# Side-chain swaps in a minibinder against an LprI domain protein

The target was a lysozyme inhibitor LprI N-terminal domain-containing protein from Alteromonadaceae, possibly a single domain of it.

Target sequence: MLLLAPLASQAAPSAKDIETSCKNASTRSVTYSMCLDEKLKTTQTSYDAWIQSREIELEKVAKDTGRESIIYEFKKSNDFYKQFIESQCRRVFFENQSKGNAADRYRVCKIRQMLSRIEQMEQEAE

Starting 84-residue minibinder: MDEEEIERLSRANRRFFRRLLRAFERGDPGAVDRILREGARRSHSRRFRRILGALVQVVGINDPTARRIIRQLLRLLLRALAEQ

Backbone model:
């Protein structure tokens, strides 16, 4: 159970923090891989929401300034980043396929890349 | 949240926003969902509806990354209500 927390800012966890958390939390019924799957799912949801938030803001800026390229280039960069995530993390998967943990390394790779992009978007939204 | 900005809202919008904040602080995703659905009628703006939709998508996630995007979306919501 997590403590009820205010909406005040807290430091975002790193991918390493998430790995450590899932190692410490794993049990016979909730494995490390299952914990990472859940973290990947929630990270993906937050990542998608950050993209939506920035689109909302930048669409207004583009309209107010008449510079449609502001939102066009943001959307384009997001498409490239999604393709980068998938390609990069598939390479990680195949590189580790013989070690028995390839799927988990894939999950961590995607979490890391999405958290990095979230940080960029948060800083730019300031 | 900026308390002055909240107090400058119309009575109805201030009541809506305060109800929403209390539901988030309690960690009550069912209440949040109901309040957001009721609040969808407060504006016909596409931007407003997209903010509410994004909040619905993240309401059930209880971790620091989600709290940061929730805070951002609530700031956007407050600004959208203030522009009405």

The site centred on a target helix bearing A49, W50, S53, I56, E57 and E59, with Q10 and E122 nearby. The binder met it mainly through helices 4 and 5. All structures and outcomes below were computed, not measured.

## R26G and Q72F

Swapping R to G at position 26 and Q to F at position 72 lowered predicted affinity relative to the start. Position 26, in helix 2, had no lasting target contact. In helix 5, F72 still lay against the target's W50 and reached R54 and A125, but gave up glutamine's hydrogen bonds to S53 and E57, a possible cost.

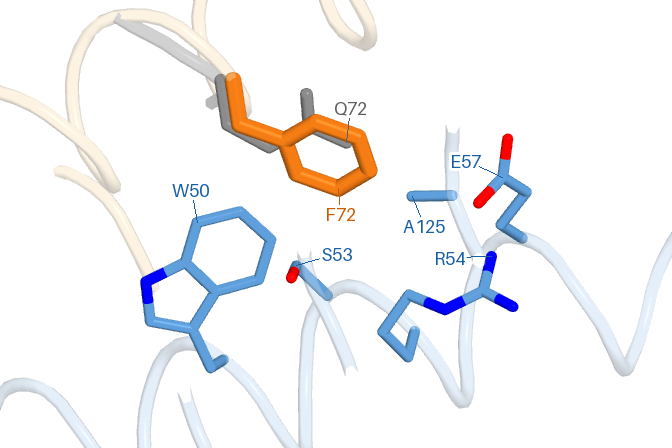
Q72F beside target W50, S53 and E57, with the old side chain gray, the new one orange and target residues blue. Each close-up shows one of several predicted models, with close polar atoms joined by dashes; only those that persist from model to model count as bonds in the text.

## R26F, R50K and A66L

Computed binding went down sharply with R to F at position 26, R to K at position 50 and A to L at position 66. No reliable complex was obtained, so the cause was unclear. Previously, R50 in helix 4 had paired with the target's E55 and E59, and A66 in helix 5 had grazed its S46.

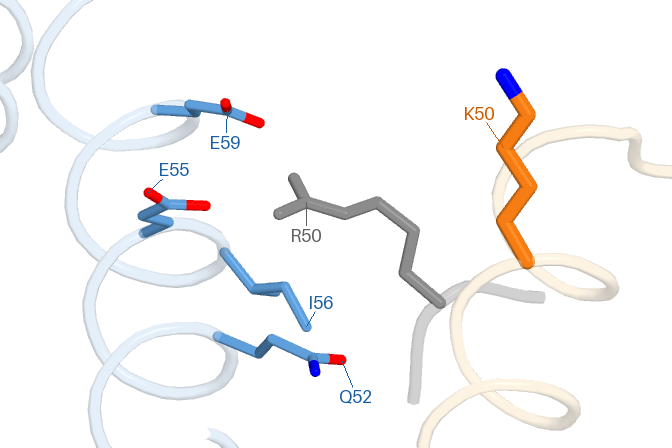
R50K, laid onto the earlier pose, near target E55, I56 and E59.

## I69E

The swap of I to E at position 69 was predicted to be very harmful. In helix 5, isoleucine had rested on the target's A49 and W50. Glutamate hydrogen-bonded to W50, but the binder shifted and lost links to the target's E59 and Q10. A charge was probably ill suited to this nonpolar patch.

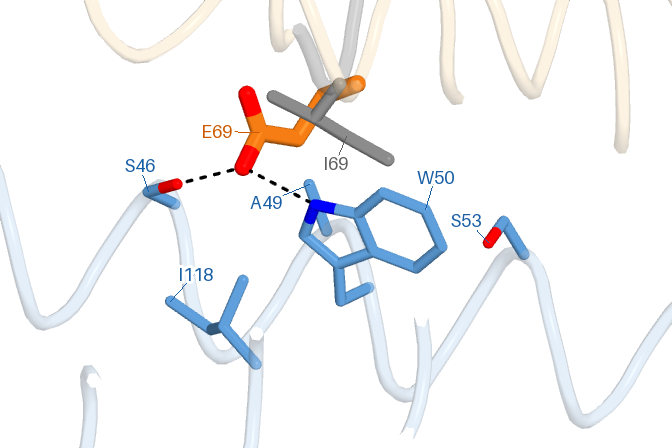
I69E with target S46, A49 and W50.

## R26Q, L73Q and L74F

Combining R to Q at position 26, L to Q at position 73 and L to F at position 74 gave far lower predicted affinity. The model could not place this variant with confidence. Of the helix 5 leucines, L73 had only brushed the target's S53 and L74 had no stable contact, so the swaps may have disturbed the binder's own packing.

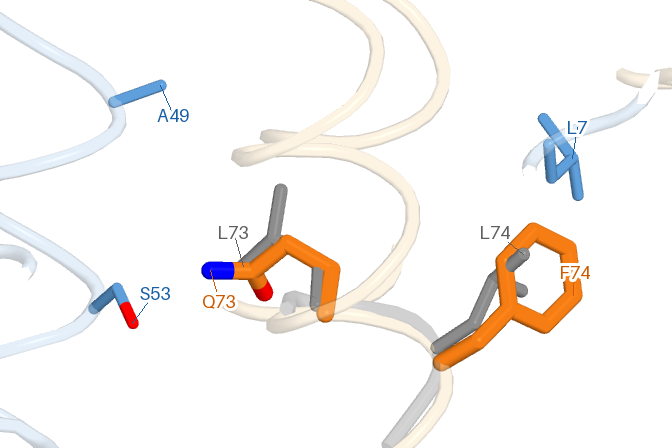
L73Q and L74F, laid onto the earlier pose, near target L7, A49 and S53.

## Q72H

Changing Q to H at position 72 was predicted to boost binding, and this variant became the best design so far. Histidine kept glutamine's contact with the target's W50 and its hydrogen bonds to S53 and E57. The partners alone did not explain the gain, though a flat, polar ring may fit tryptophan better while still bonding.

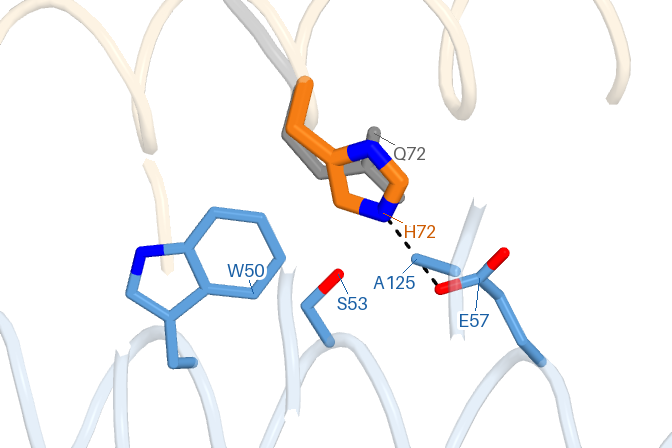
Q72H with target W50, S53 and E57.

## I69A

With I to A at position 69, computed binding went down. Alanine still touched the target's W50 but no longer reached A49. New contacts, from binder T65 to target S46 and binder R79 to target E57, apparently did not compensate in this sequence.

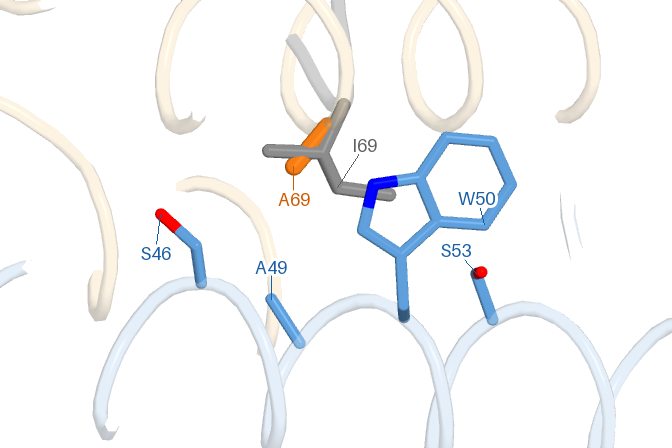
I69A beside target A49 and W50.

## L21V, A54V and T65H

Predicted affinity was higher after L to V at position 21, A to V at position 54 and T to H at position 65, and all three were carried forward alongside H72. V21, in helix 2, only grazed the target's L4. V54, in helix 4, settled against its A49 and Q52. In helix 5, H65 replaced threonine's glancing contacts with packing on the target's A12, P13 and L115 and a hydrogen bond to the P13 backbone. Better filling of loose spots was a plausible cause, but no swap was tested alone.

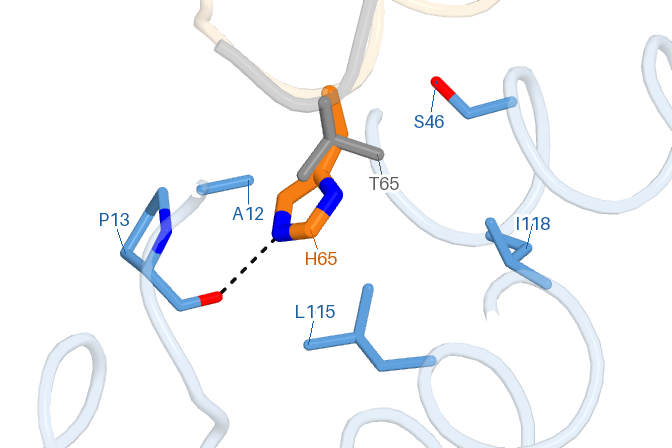
T65H among target A12, P13 and L115.

## Q57T, H72Y and E83A

Together, Q to T at position 57, H to Y at position 72 and E to A at position 83 were predicted to diminish binding. Y72 spread further over the target and hydrogen-bonded to R54 and E57. However, T57 in helix 4 lost the hydrogen bond to target Q52, and A83 in helix 5 lost the salt bridge to target K60. Any of the three could have been responsible.

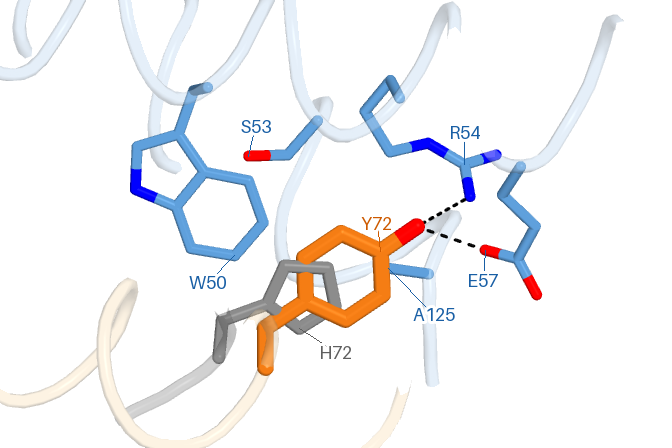
H72Y with target W50, R54 and E57.

## R50Q

Replacing R with Q at position 50 was predicted to be harmless, though not helpful, and arginine was retained. Glutamine kept the contact with the target's I56 but dropped the salt bridge to E59, suggesting that this charge pair contributed little.

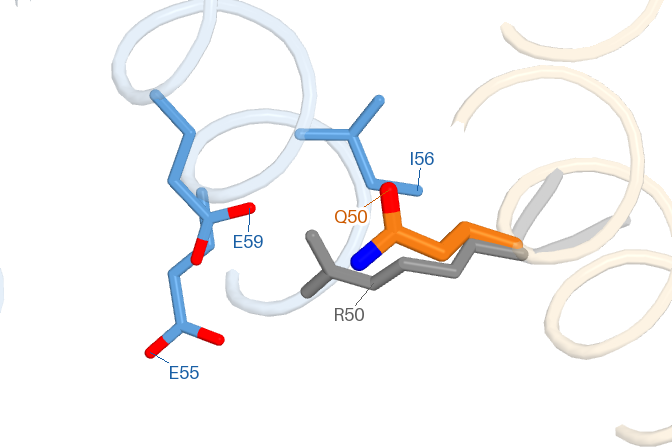
R50Q near target I56 and E59.

## I61V

Computed binding hardly moved with I to V at position 61, and the swap was not kept. From the loop between helices 4 and 5, both side chains lay against the target's T42 and T45, so the extra methyl group seemed dispensable.

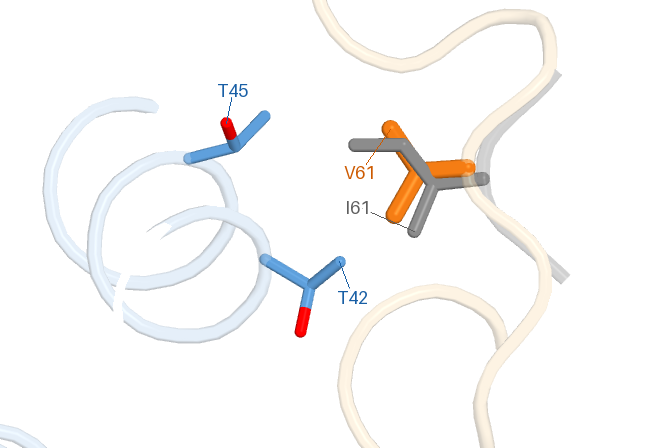
I61V against target T42 and T45.

## E25F, I51M and R68Y

Predicted affinity was much lower with E to F at position 25, I to M at position 51 and R to Y at position 68. In helix 2, F25 largely withdrew from the target's L3 and L4, while M51 in helix 4 stayed on its I56. In helix 5, Y68 touched the target's A12 and E122 but lacked arginine's salt bridge to E122 and hydrogen bond to the Q10 backbone. That loss was a likely, though unisolated, cause.

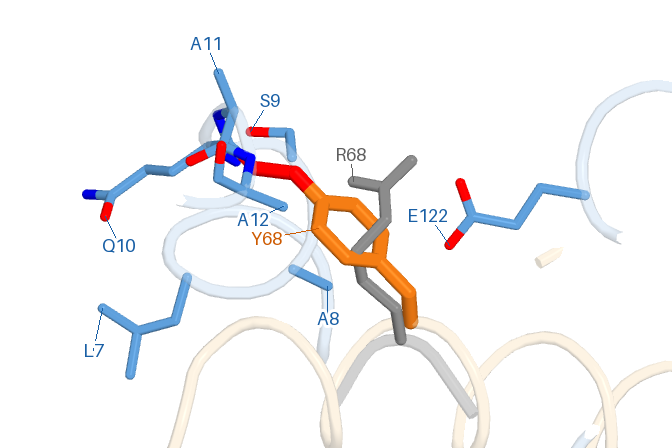
R68Y near target Q10, A12 and E122.

## V54A, V58R and I69T

Swapping V to A at position 54, V to R at position 58 and I to T at position 69 was predicted to diminish binding greatly. In helix 4, A54 lost hold of the target's A49 and Q52, and bulky R58 pressed on its T45. T69 hydrogen-bonded to target W50 and the binder shifted, as with E69, hinting that polar side chains were unwelcome there.

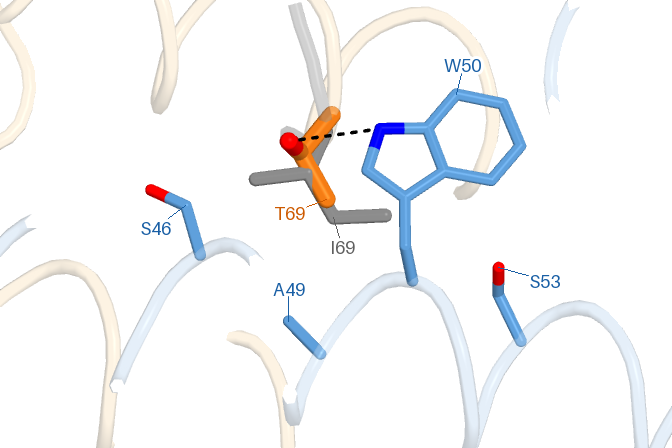
I69T with target A49 and W50.

## E25F, I69L and R71N

Computed binding went down with E to F at position 25, I to L at position 69 and R to N at position 71. L69 preserved the contacts with target A49 and W50. F25 touched target L4 but not L3, and N71 in helix 5 met target L2 in place of arginine's faint contacts. Binder H65 also moved from the target's P13 toward E122. No single cause stood out.

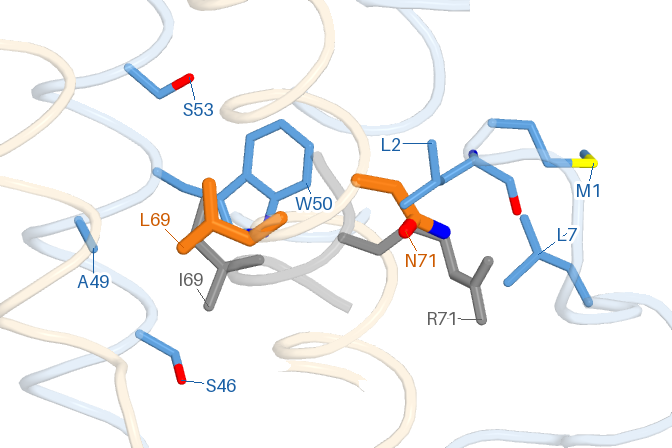
I69L and R71N with target L2, A49 and W50.

## R50Q and R75K

Pairing R to Q at position 50 with R to K at position 75 left predicted affinity essentially unchanged, and neither was adopted. Q50 again held the target's I56 without the E59 salt bridge. Position 75, in helix 5, made no persistent contact either way.

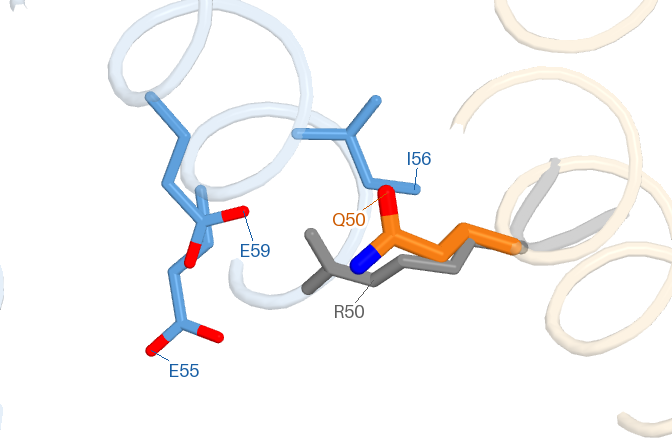
R50Q beside target E55, I56 and E59.

## V58P

The V to P swap at position 58 was predicted to be harmful. Valine had only skimmed the target's T45 and A49, but with proline, binder I61 came away from target T42 and T45. Proline may have distorted helix 4 and the following loop.

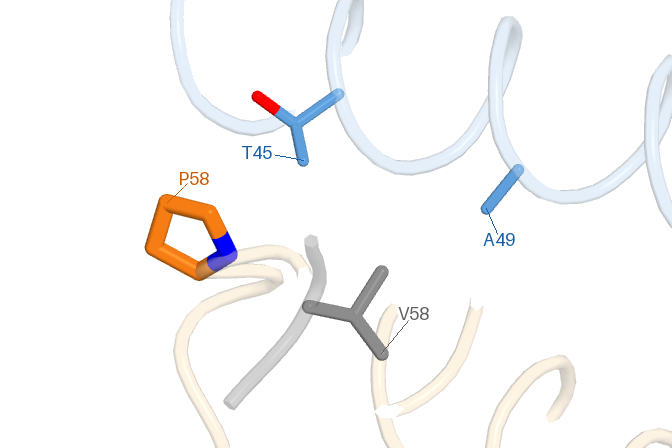
V58P near target T45 and A49.

## S10N, I61V and H72F

Predicted affinity was lower for S to N at position 10, I to V at position 61 and H to F at position 72. Position 10, in a loop, stayed off the target, and V61 kept target T45 but lost T42. F72 covered more surface but could not hydrogen-bond to the target's S53 or E57. Since I61V alone had been neutral, phenylalanine was the likelier cause.

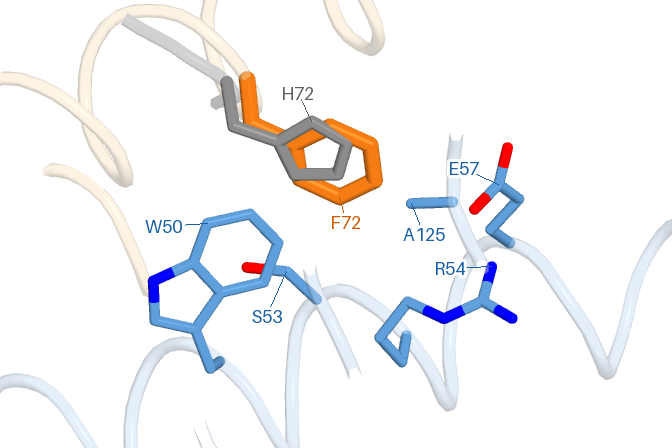
H72F with target W50, S53 and E57.

## F48I and I69A

Computed binding went up with F to I at position 48 and I to A at position 69, and both were kept. Position 48, in helix 4, had no steady contact before or after, and A69 again touched only the target's W50. Binder H65 left target P13 and made a backbone hydrogen bond to W50, while binder D63 gained contacts with target T42 and S46. Alanine may have let helix 5 settle closer. Its earlier, unfavorable result suggested a dependence on I48 or the intervening swaps.

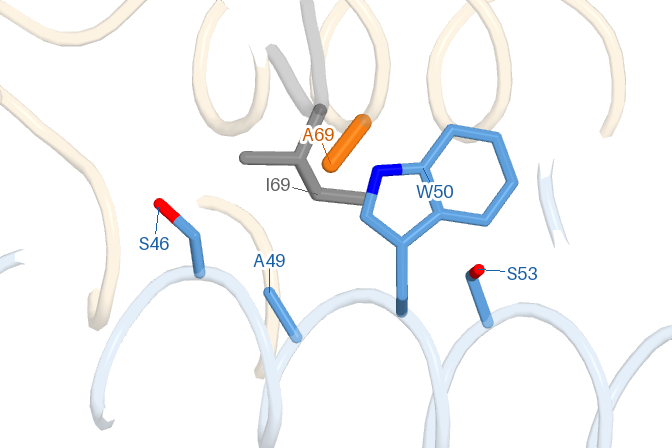
I69A with target S46, A49 and W50.

## The final design

This last variant was the best overall, with far higher predicted affinity than the start and a confidently modelled interface. It carried L21V, F48I, A54V, T65H, I69A and Q72H.

Final sequence: MDEEEIERLSRANRRFFRRLVRAFERGDPGAVDRILREGARRSHSRRIRRILGVLVQVVGINDPHARRAIRHLLRLLLRALAEQ

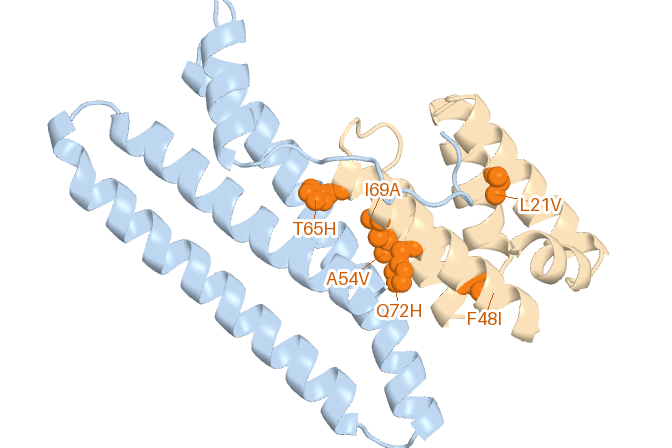
The final complex, with the target pale blue, the binder pale orange and side chains that differ from the start as orange spheres.

## What the predictions favor

The predictions favored a binder built around the target's W50. At binder position 72, histidine, able to touch W50 and hydrogen-bond to E57, was the only swap that helped alone. Position 69 suited a nonpolar side chain, isoleucine or alanine depending on context.

Around this centre, the best designs had H65 by the target's A12, V54 on its A49 and Q52, and R68 linking its Q10 backbone and E122. They also kept Q57 bonded to target Q52 and E83 paired with target K60, although these roles were never isolated. Position 50 tolerated glutamine, and position 61 valine.

The predictions argued against glutamate at 69 and proline at 58. Less certainly, because other swaps accompanied them, they disfavored threonine at 69, tyrosine at 68, and phenylalanine or tyrosine at 72.